The binder covers a patch of PqqD (coenzyme PQQ synthesis protein D, from Actinomycetes) where an exposed β-strand runs beside a group of helices, with hydrophobic side chains lining the groove between them. It is a 123-residue nanobody, numbered sequentially rather than by an antibody scheme. All structures and effects here are computed predictions, and none has been confirmed by experiment.

Target: MKLRTTDITWREIDGDLIILDLTSSTYLTANASGAVLMKELTEERSSQELAQALVDAFGIDHDQAESDVRHFVQALNDSGLLETRNTA

Starting nanobody: QVQLVESGGGLAKPGGSLRLSCVATGTTWSFPDAGWYRQAPGKDRELVAEIKSDGSTNYADSVKGRFTISRDDAKNAVYLQMSDLKSEDTAVYYCNIVFSKATPLITIRQTYWGQGTRVTVSS

Predicted starting complex, target first:
């Protein structure tokens, strides 16, 4: 999975994350832990790689990191912020 | 993927009533703040009504006593009951929904806008 590279803008402000979709005016805000995942998603990543990034950054339990990743990725998907992988 | 489906707009006579609906699909409905905004031709978008996750409401002065916002969490829906309609209520009405989610580590707010439903009030 990877963040969409077109028609979005994002930035980190005082540790928090803001992502704006320029085409729909939808947006997502997240705290500093979300910013860690956002930086990883500038490249193609698996859920396991994202969870490991949270473990490495914050020292949390791996099962908790997987749950956090699942919620964050679902939020990006709901907002249309993930790169679409069509197989048509 | 989240979609907001707005309905209930159309043509009304002064003194008439309309009920706007906004239904969210493609997400788990939990604890949203919601609101209705409107934009008349040549004017800025303005807040009409909002309802918070705790049920508290807020209205623009221009619509107090005439409009009522409500929600139905079982149907993932937000409503705007518009009564005693006036020509100055003519606008495109937009639904706004904000979901908040939190885990011990990550907090997320997701903001969505509908595409709008037109309300025209004319004699």
């Amino acid at each position: 999975m990877k963040l969409r590279t077109t028609d979005i803008t994002w930035r980190e402000i005082d540790g928090d994350l803001i992502i704006l979709d320029l085409t729909s005016s939808t947006y997502l805000t997240a705290n500093a832990s979300g910013a860690v995942l956002m930086k990883e998603l500038t490249e193609e990543r698996s859920s396991q790689e994202l969870a490991q990034a949270l473990v490495d950054a914050f020292g949390i339990d791996h099962d908790q990191a997987e749950s956090d990743v699942r919620h964050f990725v679902q939020a990006l998907n709901d907002s249309g912020l993930l790169e679409t992988r069509n197989t048509a | 993927q989240v979609q907001l489906v707005e309905s209930g707009g159309g043509l009304a006579k002064p003194g008439g009533s309309l009920r706007l609906s906004c239904v969210a699909t493609g997400t788990t409905w939990s604890f949203p703040d919601a609101g209705w905004y409107r934009q008349a031709p040549g004017k800025d978008r303005e807040l009409v009504a909002e309802i918070k996750s705790d049920g508290s409401t807020n209205y623009a002065d221009s619509v107090k006593g005439r409009f009522t916002i409500s929600r139905d969490d079982a149907k993932n829906a937000v409503y705007l009951q518009m009564s005693d309609l006036k020509s100055e209520d003519t606008a495109v009405y937009y639904c706004n929904i904000v979901f908040s989610k939190a885990t011990p580590l990550i907090t997320i707010r997701q903001t969505y806008w509908g595409q709008g439903t037109r309300v025209t009030v004319s004699s």

CDR3 supplies most of the starting interface. Its T107, R109 and T111 pair backbone to backbone with the target's N31, T29 and Y27. Binder L105, I106 and I108 reach into the groove, toward target L54, F58, F72 and L28. At the edges, binder T103 hydrogen-bonds to target D68, and framework V2 holds target D78.

The first mutant is G26S, in CDR1, and predicted affinity falls. The glycine only grazes target D78, yet with serine the complex can no longer be modelled with confidence. So slight a contact explains little; the loop may need a backbone shape that comes easily to glycine.

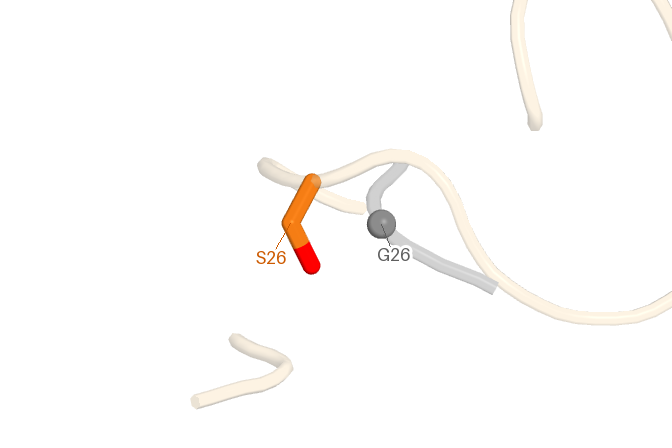
G26S, with no target residue near enough to draw; close-ups show the old side chain in gray, the new one in orange and target residues in blue. Only one of the repeated predictions is pictured each time, with dashes for its possible hydrogen bonds; the text counts only contacts that most of the models share.

T103H/Q110K/T111W leaves predicted affinity about level. The pose shifts: W111 spreads over target L20, L22 and S25 through Y27, and pairs with S25 instead of Y27. K110 leaves target L28 and A75 for T26, H103 gives up the bond to target D68, and binder V2 loses its backbone bond to D78. Gains and losses plausibly cancel, and the starting design remains the running best.

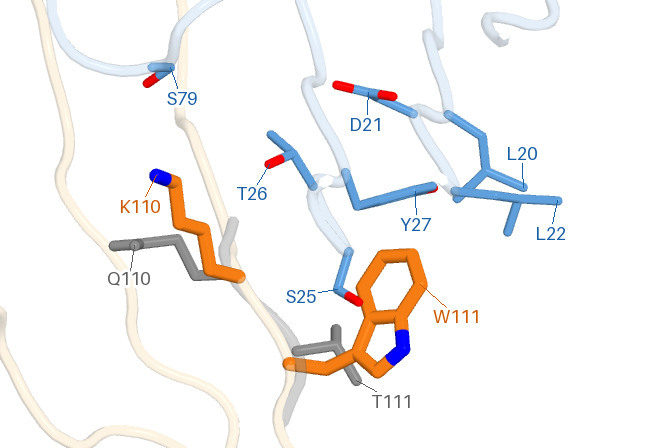
T111W and Q110K, with the old binder laid onto the new pose, near target L20, L22, S25, T26 and Y27.

With W29F/I106L/R109D, predicted affinity rises, making this the running best. L106 meets the same target residues as the isoleucine, S33, D68 and F72, while D109 keeps the backbone pairing with target T29. F29 brushes target D78, and binder L105 trades target D68 for the more hydrophobic I60. This mutant alone cannot show which substitution is responsible.

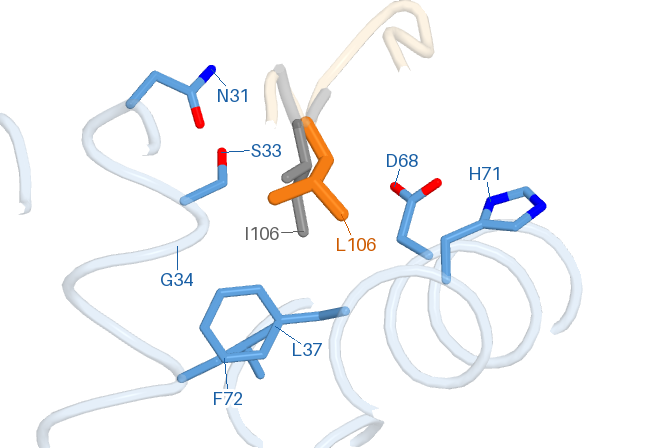
I106L among target N31, S33, G34, L37, D68, H71 and F72.

Reversing just one of the three, L106I, lowers predicted affinity. Leucine sits against target S33, D68 and F72, whereas the isoleucine version finds no reliable placement. The two are isomers, which points to shape: branching next to the backbone may fit this pocket less well. Leucine stays.

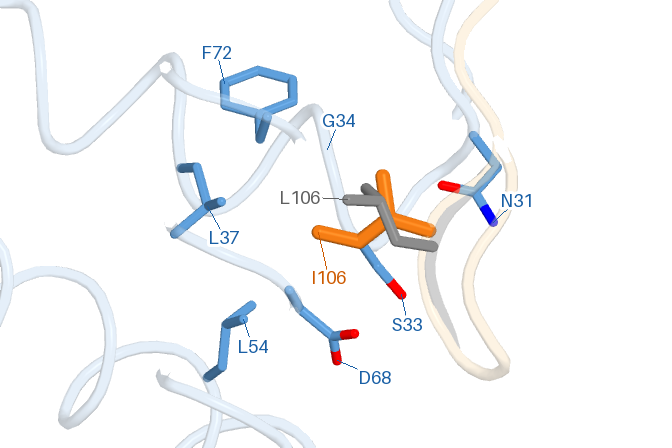
L106I beside target S33, G34, L37, L54, D68 and F72.

For G26P/K101R/T107F, predicted affinity drops. R101 moves from target H71 to A75 and forms a salt bridge with D78, and F107 adds side-chain contact with target N31 while keeping its backbone bonds. P26 has no lasting contact, and binder I108 loses target H71. Given the result for G26S, replacing the glycine is a reasonable suspect, though it is not isolated here.

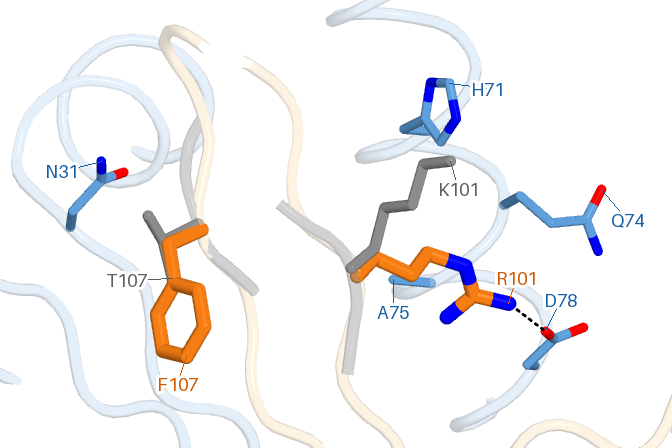
T107F and K101R with target N31, H71, Q74, A75 and D78.

P32D/T107K/Q110L raises predicted affinity and becomes the running best. K107 retains the backbone bonds to target N31 and lays its side chain against that residue. L110 stays against target L28 and A75 but drops the glutamine's hydrogen bonds to A75 and S79, suggesting that these are dispensable. Binder position 32 stays clear of the target before and after, and credit cannot be divided among the three.

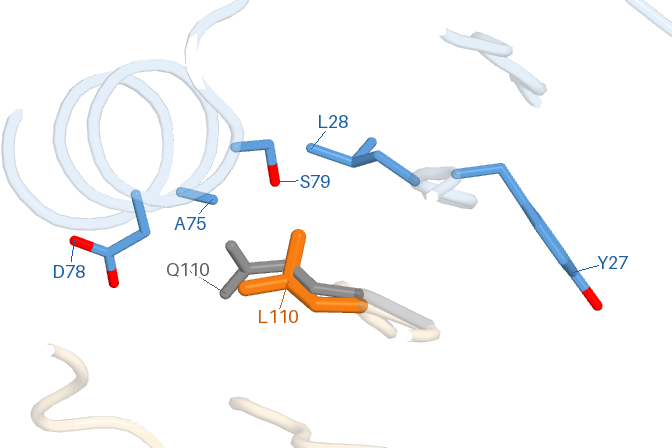
Q110L near target Y27, L28, A75, D78 and S79.

Predicted affinity falls with G26Y/T27L/L105I. I105 keeps its backbone bonds and still reaches target F58 and I60, but no longer rests against S33 or L54. Binder L27 cannot make the threonine's hydrogen bond to target D78, although binder T28 picks one up. With the glycine also gone, any of the three substitutions could carry the cost.

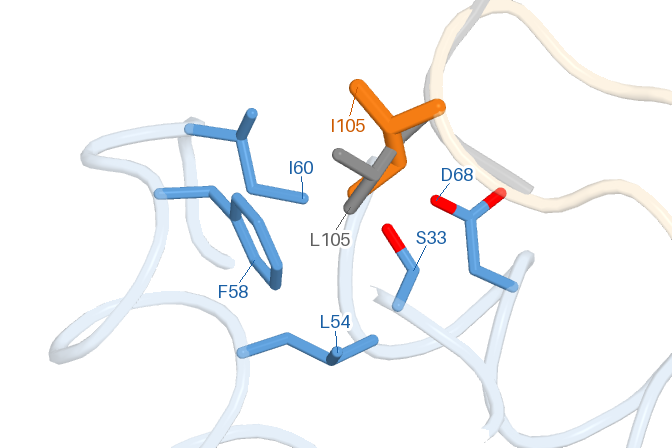
L105I facing target S33, L54, F58, I60 and D68.

T28H/D109H/L110W makes little difference to predicted affinity and is not carried forward. W110 covers target L28 and A75 as leucine does, H109 preserves the pairing with target T29, and H28 only skims target Q74. Binder Y112 gains backbone-directed bonds to target D78 and S79, while binder F29 and I108 lose A75. The larger ring appears to be accommodated, with no net benefit in this combination.

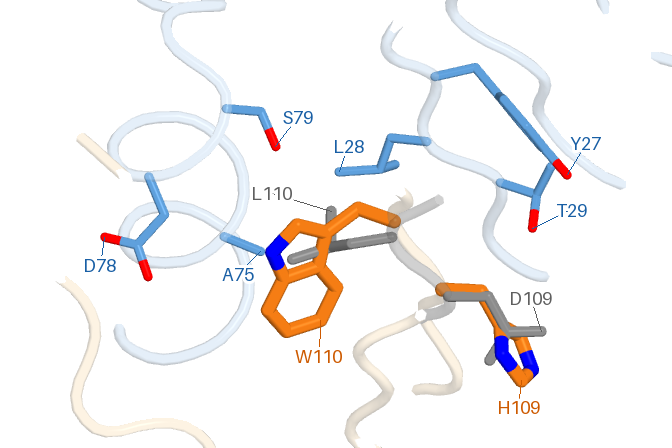
L110W and D109H alongside target Y27, L28, T29, A75, D78 and S79.

After T111G, predicted affinity is essentially unchanged. Glycine loses the side-chain contact with target Y27 but keeps the backbone hydrogen bond, so the main chain seems to do the useful work here. The running best keeps its threonine.

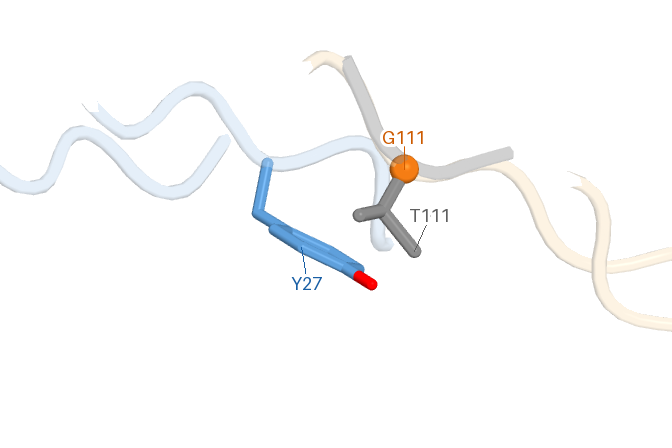
T111G opposite target Y27.

T27W brings predicted affinity down. The binder's threonine hydrogen-bonds to target D78, while tryptophan merely leans against it. An exposed carboxylate is probably better served by a small hydroxyl donor than by a bulky ring, a reading that also fits the earlier mutant containing T27L.

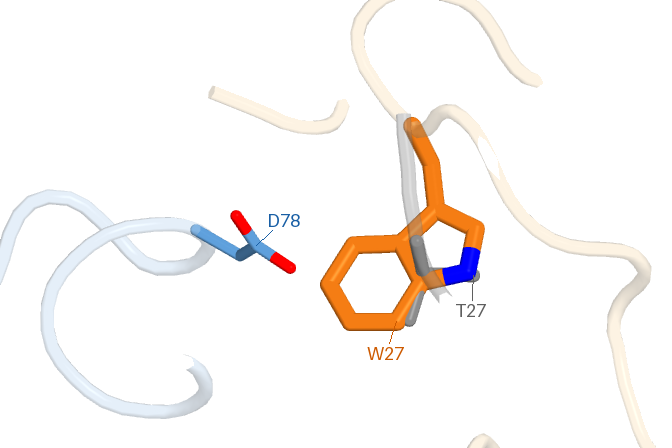
T27W next to target D78.

D109R restores the starting residue, and predicted affinity rises, giving a new running best. Both residues make the same backbone bond to target T29, so the contacts do not account for the gain. Arginine's greater strand propensity, or its charge near an acidic target, might. The earlier triple mutant that introduced the aspartate probably advanced in spite of it.

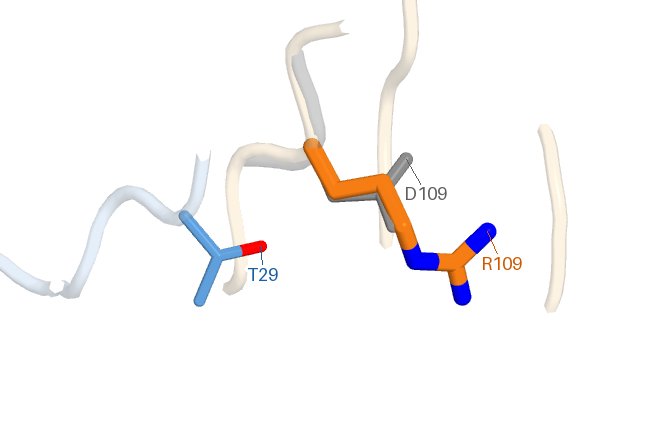
D109R opposite target T29.

Predicted affinity falls steeply for F29W/K107T/L110R. The nanobody adopts a different pose, with T107 pairing to target T29 instead of N31, a slip of two residues along the strand. R110 abandons target L28 and A75 for T26, and W29 loses the phenylalanine's contacts with target Q74 and A75. The other two substitutions restore starting residues, which casts suspicion on the arginine without proving it responsible.

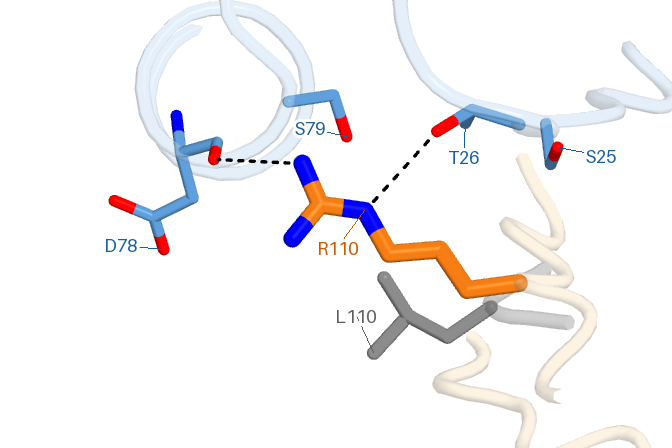
L110R, with the old binder laid onto the new pose, near target S25, T26, D78 and S79.

I108N also causes a large fall in predicted affinity. Isoleucine fills the space among target L28, F72 and A75; with asparagine, no dependable binding arrangement emerges. A polar amide would shed water here with few hydrogen-bonding partners to compensate, so this position looks like a hydrophobic anchor.

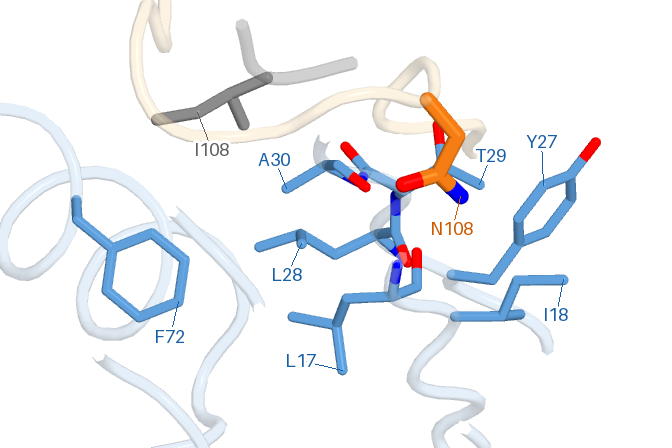
I108N, with the mutant laid onto the earlier design's pose, among target L17, I18, L28, A30 and F72.

L106I, now made in the current running best, again lowers predicted affinity. This time there are contacts to compare: isoleucine still meets target D68 and F72 but misses S33, and neighbouring binder L105 loses target I60. Binder T103 gains target H71, evidently without making up the difference. Leucine's shape seems to help seat the residue beside it as well.

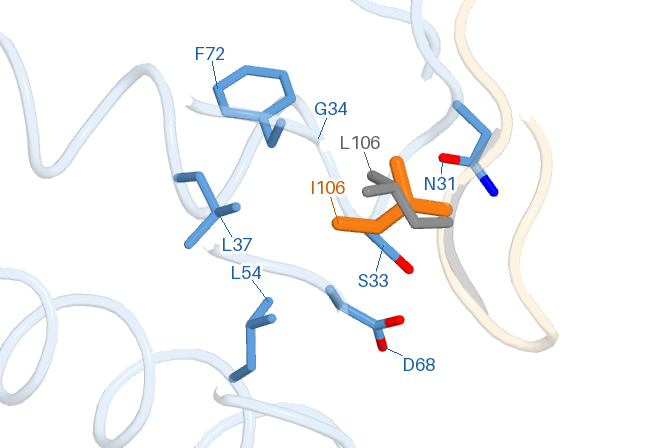
L106I within the pocket of target S33, G34, L37, L54, D68 and F72.

With R109F/L110R/T111I, predicted affinity drops sharply. The pose changes and the strand again slips by two residues, so that F109 pairs with target Y27 and I111 with target S25. R110 once more lies against target T26. Every mutant with a positive charge at binder position 110 moves this way, suggesting that the charge avoids the L28 and A75 patch. It is never tested alone, however, and the lysine-containing mutant shifts without a predicted penalty.

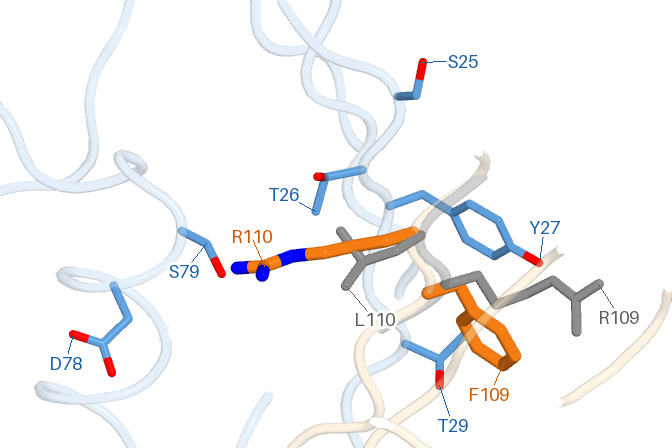
L110R and R109F, with the old binder laid onto the new pose, near target S25, T26, Y27, T29 and S79.

L106N sends predicted affinity far down. Asparagine hydrogen-bonds to target S33 and the N31 backbone but lets go of D68 and F72. Binder L105 loses target L54, and binder K107 loses its backbone pairing with N31. The new polar bonds appear to be a poor exchange for a filled pocket and an intact strand.

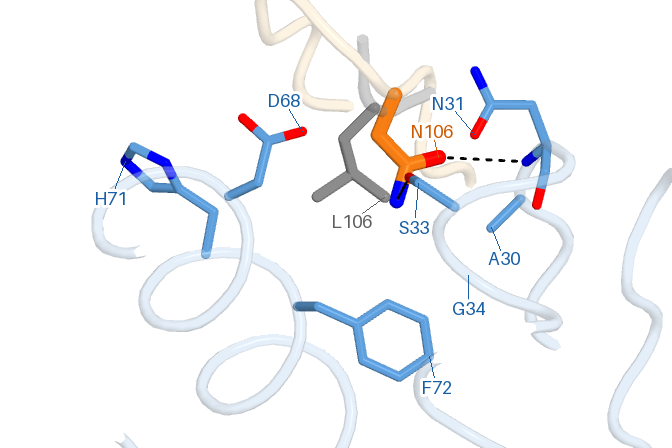
L106N near target A30, N31, S33, G34, D68 and F72.

On its own, L110T lifts predicted affinity and takes over as the running best. Leucine presses against target L28 and A75, whereas threonine makes only light contact with these and with T26, Y27 and S79. Binder Y112 now rests against S79 instead of hydrogen-bonding to it. The contacts offer no clear explanation, though a compact, strand-favoring residue may let the pairing settle more easily.

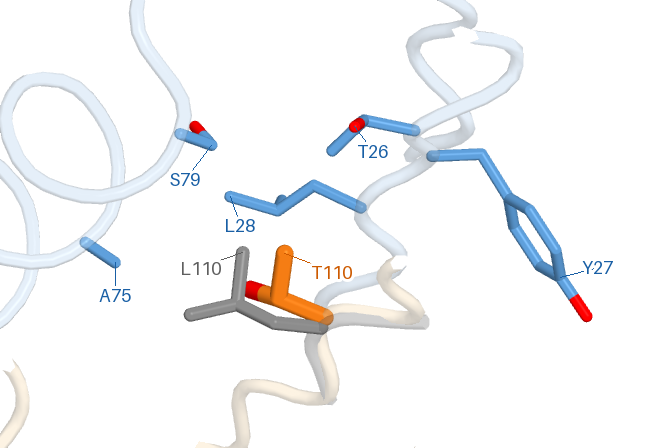
L110T among target T26, Y27, L28, A75 and S79.

F29K/P104F/L106Q lowers predicted affinity. Q106 keeps the leucine's neighbours and adds a hydrogen bond to target S33, while F104 reaches target I60 and Q64 and bonds to D68 through its backbone. K29 gives up target Q74 and A75. Despite the added contacts, a polar group beside target F72 may be costly, as with asparagine, but the three effects cannot be separated.

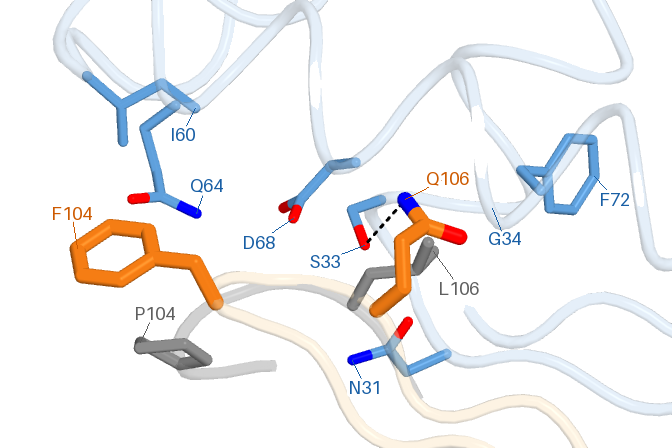
L106Q and P104F with target S33, I60, Q64, D68 and F72.

Under F29M, predicted affinity holds roughly steady. Methionine does not sustain the phenylalanine's contacts with target Q74 and A75, which suggests that they contribute little. The running best keeps F29.

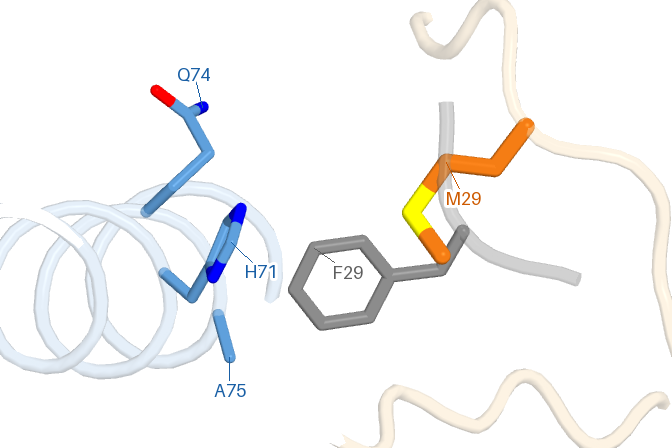
F29M near target H71, Q74 and A75.

The best design overall is the one that adds L110T. It differs from the start by W29F/P32D/I106L/T107K/Q110T, its interface is modelled with confidence, and its predicted affinity is far higher.

Final nanobody: QVQLVESGGGLAKPGGSLRLSCVATGTTFSFDDAGWYRQAPGKDRELVAEIKSDGSTNYADSVKGRFTISRDDAKNAVYLQMSDLKSEDTAVYYCNIVFSKATPLLKIRTTYWGQGTRVTVSS

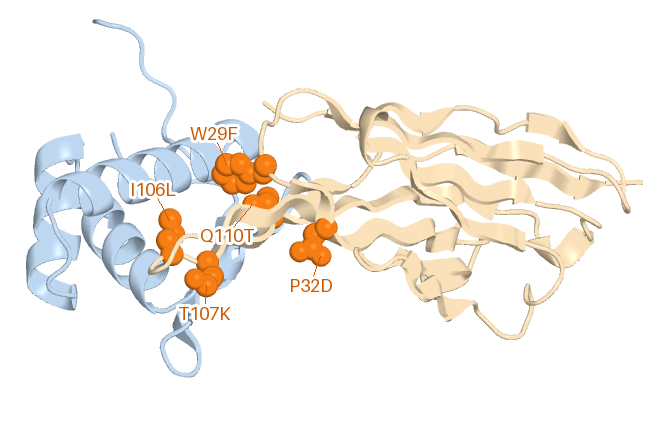
The whole final complex, with the target in pale blue, the binder in pale orange and side chains that differ from the start as orange spheres.

For this target, the predictions favor a CDR3 that extends the exposed strand, with binder positions 107, 109 and 111 paired to target N31, T29 and Y27. The backbone makes these bonds, and position 111 can even do without a side chain, but arginine is preferred to aspartate at 109. The groove calls for well-shaped hydrophobic residues: isoleucine at binder 108 against target L28, F72 and A75, and leucine at 106 against S33, D68 and F72. Leucine at 105, toward target L54, F58 and I60, is also worth keeping, although its only replacement comes alongside other substitutions. At binder 110, a small threonine does better than leucine. In CDR1, the predictions favor glycine at 26 and a threonine at 27 that bonds to target D78, while position 29 has some latitude.

They argue against polar residues at binder 106 or 108, isoleucine at 106 and a bulky ring at 27. Positive charge at 110 deserves caution, since it accompanies a slipped strand each time it appears. Extra hydrogen bonds or salt bridges do not in themselves raise predicted affinity, and are best added only where the groove stays filled and the strand stays in register.